Researcher: The target is the PTS sugar transporter subunit IIB from Traorella.

Target sequence: MINVVLVCNAGMSTSLLKARMNELGEGKYSVEAYSEQEYVKHTENADVILVGPQVRYLIDNIKAKTGNKIPVESIDPLAYGRMNATKILEQVDTIVGKK

Starting binder: SPNPEAGGPADMTEEKLREAWRESQRYVAEVLAMRDELTDAELFILLHLAGQAMGNIRAELIRRRRARQ

The predicted pose of the binder on its target:
Amino acid sequence: MINVVLVCNAGMSTSLLKARMNELGEGKYSVEAYSEQEYVKHTENADVILVGPQVRYLIDNIKAKTGNKIPVESIDPLAYGRMNATKILEQVDTIVGKK
Amino acid sequence: SPNPEAGGPADMTEEKLREAWRESQRYVAEVLAMRDELTDAELFILLHLAGQAMGNIRAELIRRRRARQ
Repeated sequence: MINVVLVCNAGMSTSLLKARMNELGEGKYSVEAYSEQEYVKHTENADVILVGPQVRYLIDNIKAKTGNKIPVESIDPLAYGRMNATKILEQVDTIVGKK
Repeated sequence: SPNPEAGGPADMTEEKLREAWRESQRYVAEVLAMRDELTDAELFILLHLAGQAMGNIRAELIRRRRARQ
């Protein structure tokens, strides 16, 4: 089980993306989404943190808050805008494979 | 020192926020320079998302300026 934390603005598109990723990756990934203000207390068991394009400027701040212990990347913005869960999960697989 | 459980742009230094703003401006310029490689929908998605990020940065800088007055 790969634990994925999405950091993004709260909203419908974020909730739909989370639902699609969990549906498509059933049994392999656990995807949870949190706002940029709530994520800090939800990262202890994360294998990867993906950051929504609307808050991509937070990447270095997020790395610092998690002690640089967890890979942090911005979600590809075209995949995000299209809700392309397949491509985003491929991004997750690439990140985890580099560990 | 910021609240360690808080996140978002309020947790960034003003220097980092201004750097993020400049980086966003460069990104928008890069997107416009590659527009012939993009569909109209792709161009809209990229500019819209960049605009939201820049709006978040600007809102925080304005909030801080008003708090100093």

Modeller: All structures and effects on binding here come from prediction rather than laboratory measurement.

Researcher: Binder N56, in helix 2, hydrogen-bonds to the backbone of target Q54 and rests against Y57. What does N56->S do to target engagement?

Modeller: Engagement is predicted to be far weaker, with no reliable placement of the binder. Serine may be too short to make that hydrogen bond.

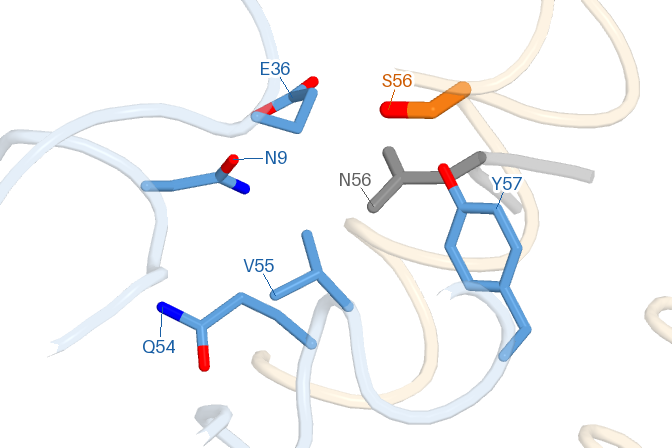
N56->S near target Q54 and Y57, with the old side chain gray, the new one orange and target residues blue. Each close-up shows one of several predicted models, with close polar atoms joined by dashes; the text counts only contacts that most of the models share.

Researcher: Binder A20, in helix 1, grazes target Y57. Keep or cut A20->L?

Modeller: Cut; predicted binding worsens sharply, and no dependable pose emerges. There may be too little room for leucine.

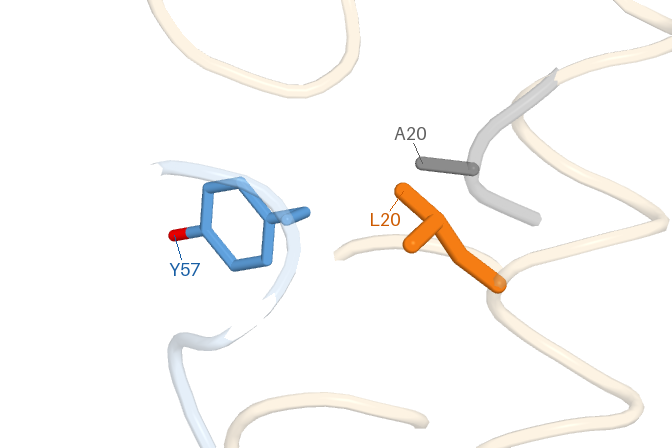
A20->L beside target Y57.

Researcher: E5, in the binder's opening loop, brushes target Q37, V40 and K65. Is E5->T favourable?

Modeller: It is predicted to be strongly unfavourable. Threonine settles against Q37, but binder P9 loses target Y57, and binder D11 and M12 each lose a contact with N61. The change seems to disturb the loop further along.

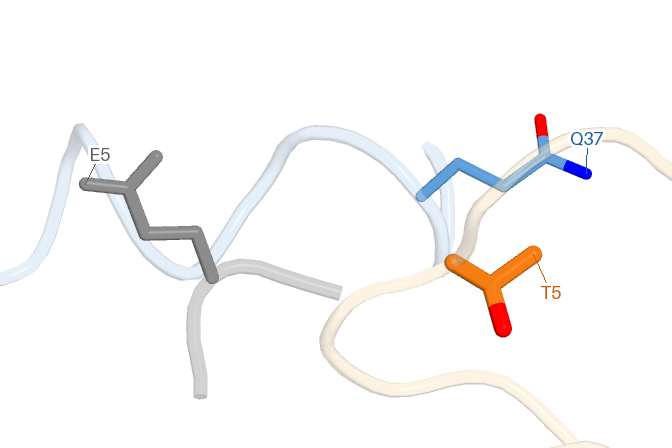
E5->T beside target Q37, with the old binder laid onto the new pose.

Researcher: Binder M12, in the same loop, lies against target Y57, L58 and N61. Is M12->G likely to hurt?

Modeller: Yes, badly: the prediction finds no convincing pose. Glycine removes the side chain covering that patch and probably loosens the loop.

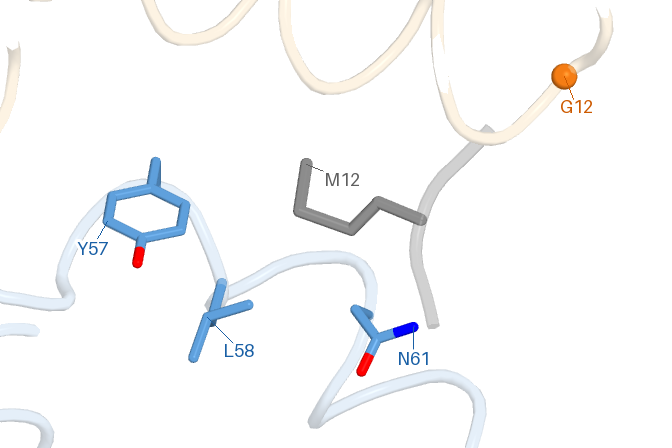
M12->G near target Y57, L58 and N61, with the variant laid onto the earlier pose.

Researcher: How does M12->I alter the interaction at that patch?

Modeller: The modelled interaction is greatly diminished, again without a trustworthy pose. Hydrophobicity alone seems insufficient; isoleucine branches near the backbone and lacks methionine's reach.

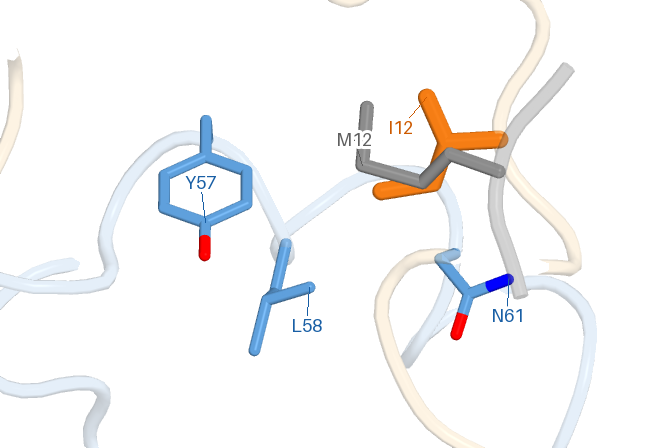
M12->I near target Y57, L58 and N61.

Researcher: Binder D11 hydrogen-bonds to target N61 and forms a salt bridge with K65, while binder N56 holds the Q54 backbone. How would D11->A + N56->R fare?

Modeller: Likely far worse than the best design so far, with no settled pose. Alanine cannot form the salt bridge, and arginine is much longer than asparagine. Either could be responsible.

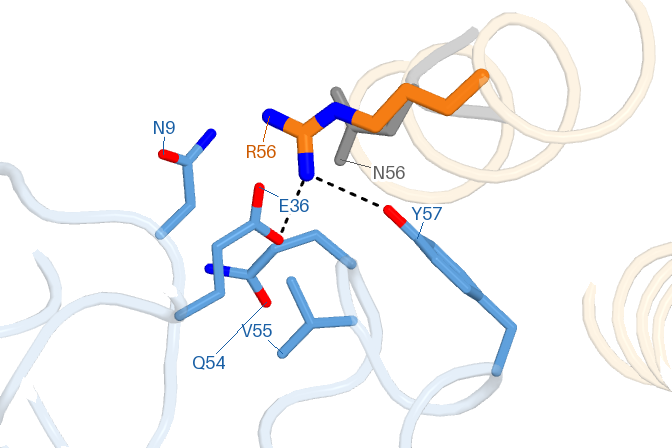
N56->R near target E36, Q54 and Y57.

Researcher: Binder M12 covers target Y57, L58 and N61, and L46 in helix 2 meets target P77 and L78. What do you predict for M12->F + L46->K?

Modeller: Probably little change in engagement, so neither carries forward. Phenylalanine keeps methionine's partners, suggesting that a large side chain suits this spot. Lysine hydrogen-bonds to the P77 backbone and touches G81. The pose shifts, bringing binder A20 to target Y57 and binder E23 to R56, while binder P9, D11 and E42 lose contacts.

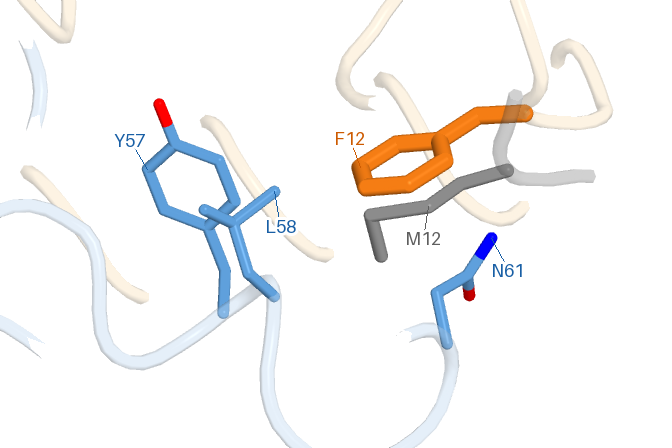
M12->F against target Y57, L58 and N61.

Researcher: Binder Y27, in helix 1, skims target R56 and P77. Binder E42, in helix 2, touches target L78 and forms a salt bridge with R82. Keep or cut Y27->K + E42->V?

Modeller: Cut; predicted binding is far worse, and the placement is uncertain. Lysine could be repelled by R56, and valine forfeits the salt bridge, but their effects cannot be separated.

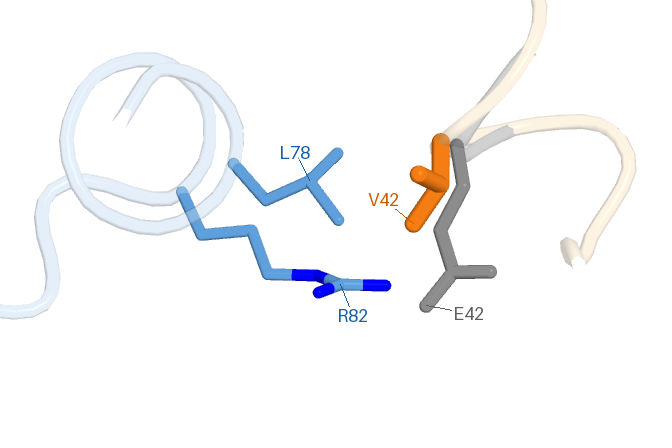
E42->V near target L78 and R82, with the variant laid onto the earlier pose.

Researcher: Is N56->Q favourable, at the binder's contact with target Q54 and Y57?

Modeller: It looks very unfavourable, with no credible pose predicted. Glutamine keeps the amide but adds a carbon. Together with the serine result, this suggests that length matters here.

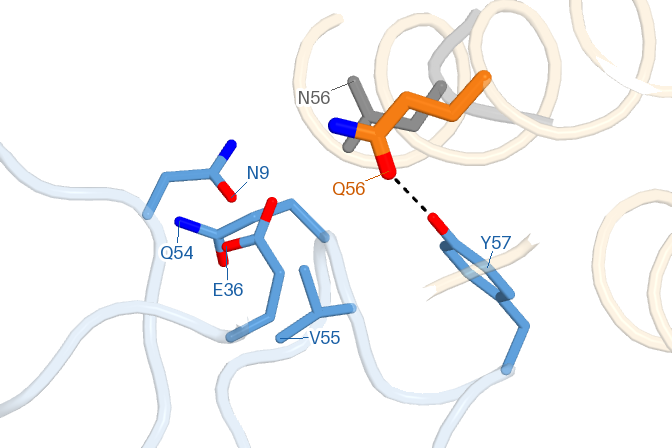
N56->Q near target Q54 and Y57.

Researcher: Would E42->T hurt, given that residue's contacts with target L78 and R82?

Modeller: No, it is predicted to help, and this candidate becomes the best design so far. Threonine sits against target G81 and the pose shifts. Binder A20 meets target Y57, and binder E23 forms a salt bridge with R56, while binder P9, D11 and M12 each lose a contact.

A short side chain may fit better against glycine, and the R82 salt bridge appears dispensable. The same A20 and E23 contacts arose with M12->F + L46->K, so they may not explain the gain alone.

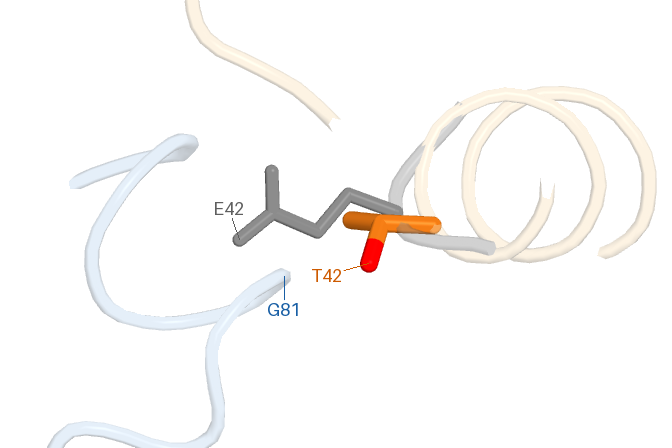
E42->T beside target G81, with the old binder laid onto the new pose.

Researcher: With T42 in place, binder I45 in helix 2 has no consistent target contact. Binder L49 touches target Q54 and Y80, and makes a backbone hydrogen bond to N9. How does I45->F + L49->Q alter the interaction?

Modeller: The predicted interaction is essentially unaltered, so neither is kept. Phenylalanine reaches target S13 and M83, while glutamine retains N9 and Q54 but loses Y80. A gain and a loss may cancel.

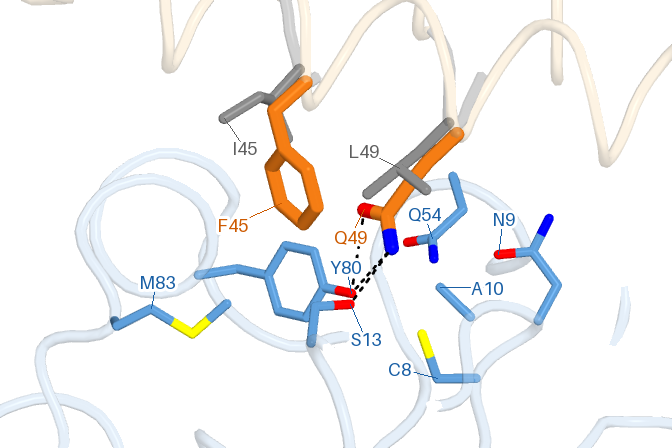
I45->F + L49->Q near target N9, S13, Q54, Y80 and M83.

Researcher: How would L49->M alone fare among those neighbours, N9, Q54 and Y80?

Modeller: Likely on par with the best design so far, so leucine stays. Methionine also retains N9 and Q54 and loses Y80, suggesting that this Y80 contact is not essential.

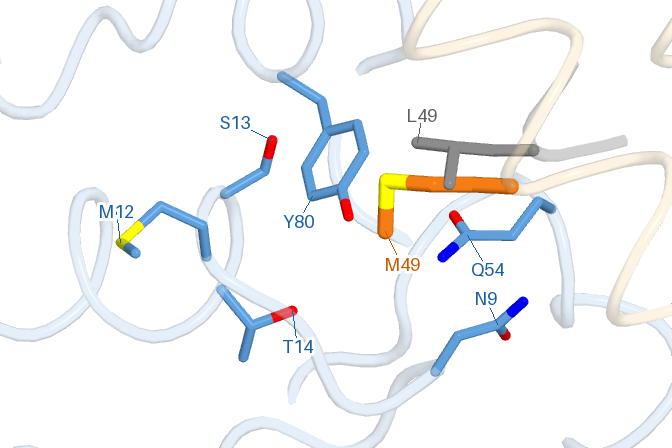
L49->M near target N9, Q54 and Y80.

Researcher: Binder E30, in helix 1, forms a salt bridge with target R56. What follows from E30->D?

Modeller: Probably no change in engagement, and glutamate remains. Aspartate preserves the bridge, so either length of acid seems to serve.

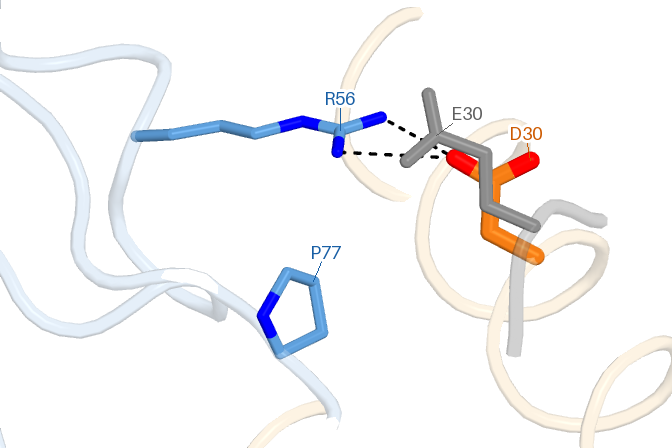
E30->D near target R56 and P77.

Researcher: Binder L49 contacts target N9, Q54 and Y80, and A53, one turn along, touches Q54. Keep or cut L49->Y + A53->I?

Modeller: Cut; predicted binding drops steeply. Tyrosine only brushes target N9, A10, G11 and Q54, and the backbone hydrogen bond disappears. Isoleucine meets target N9, V55 and Y57, while binder Y27 loses target P77. The added bulk may crowd this face, though neither change is isolated.

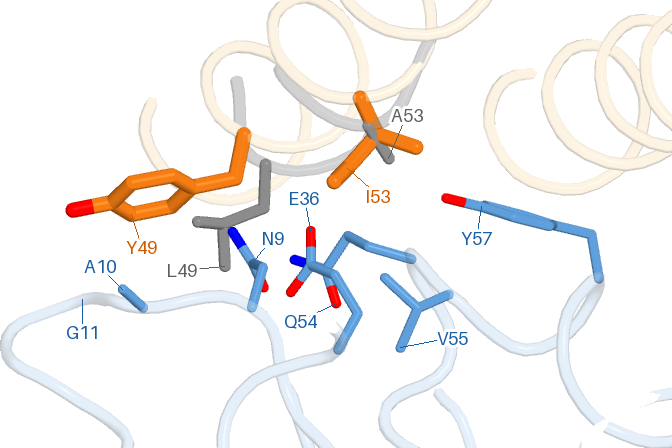
L49->Y + A53->I near target N9, A10, Q54, V55 and Y57.

Researcher: Binder Q52, in helix 2, has only a glancing contact with target N9. Is Q52->L favourable or unfavourable?

Modeller: Neither; it looks neutral in the prediction and is not kept. Leucine is just as loosely in touch with N9, so this position probably contributes little.

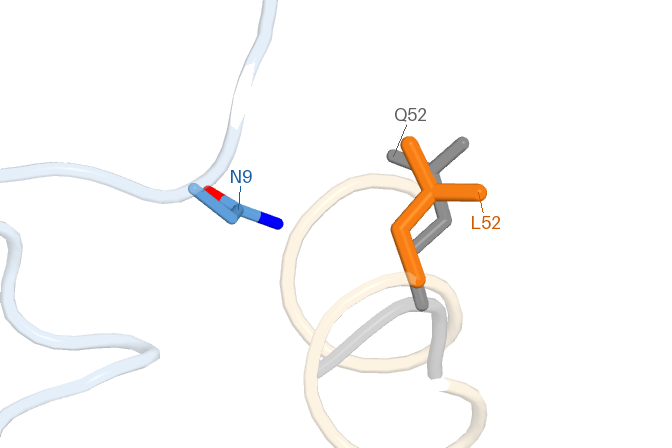
Q52->L beside target N9.

Researcher: Binder I45 still lacks a steady partner, and in this pose binder N56 hydrogen-bonds to target E36. Would I45->F + N56->D hurt?

Modeller: No, the pair is predicted to help, and both carry forward. Phenylalanine lies against target S13, Y80 and G81, plausibly filling unused space. Aspartate keeps roughly asparagine's size but puts a negative charge near E36, so its contacts do not explain the gain. Neither change appears alone, and the earlier candidate with F45 was neutral, so credit belongs to the pair.

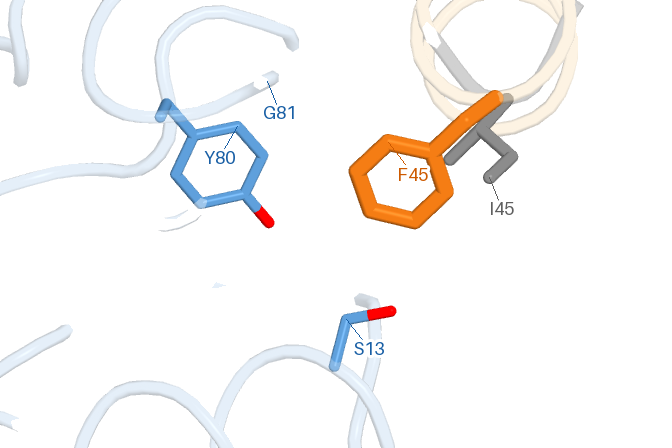
I45->F against target S13, Y80 and G81.

Researcher: Which design is best overall?

Modeller: The one carrying E42->T + I45->F + N56->D. It is predicted to bind far better than the start, with a confidently modelled interface.

Final binder: SPNPEAGGPADMTEEKLREAWRESQRYVAEVLAMRDELTDATLFFLLHLAGQAMGDIRAELIRRRRARQ

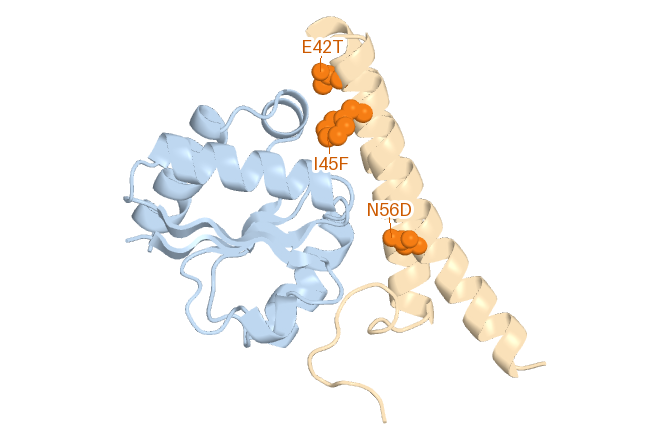
The final complex, with the target pale blue, the binder pale orange and the changed side chains as orange spheres.

Researcher: What does this target want from a binder?

Modeller: The predictions favour covering target Y57 with binder M12, A20 and I57, keeping position 12 long or aromatic and position 20 small. Binder acids meet the target's positive charges: D11 pairs with K65, and E23 and E30 with R56. Binder Y27 lies across target P53, Q54, R56 and P77.

Around target Y80 and G81, they favour a short threonine at binder position 42, beside F45 and L46. Position 49 accepts leucine or methionine, and 52 seems permissive. Position 56 appears to want a side chain of asparagine's size, with aspartate supported only alongside F45.

They disfavour glycine or isoleucine at 12, leucine at 20, threonine at 5 and added bulk at 49 and 53 together. In the starting pose, they also disfavour shortening or lengthening residue 56.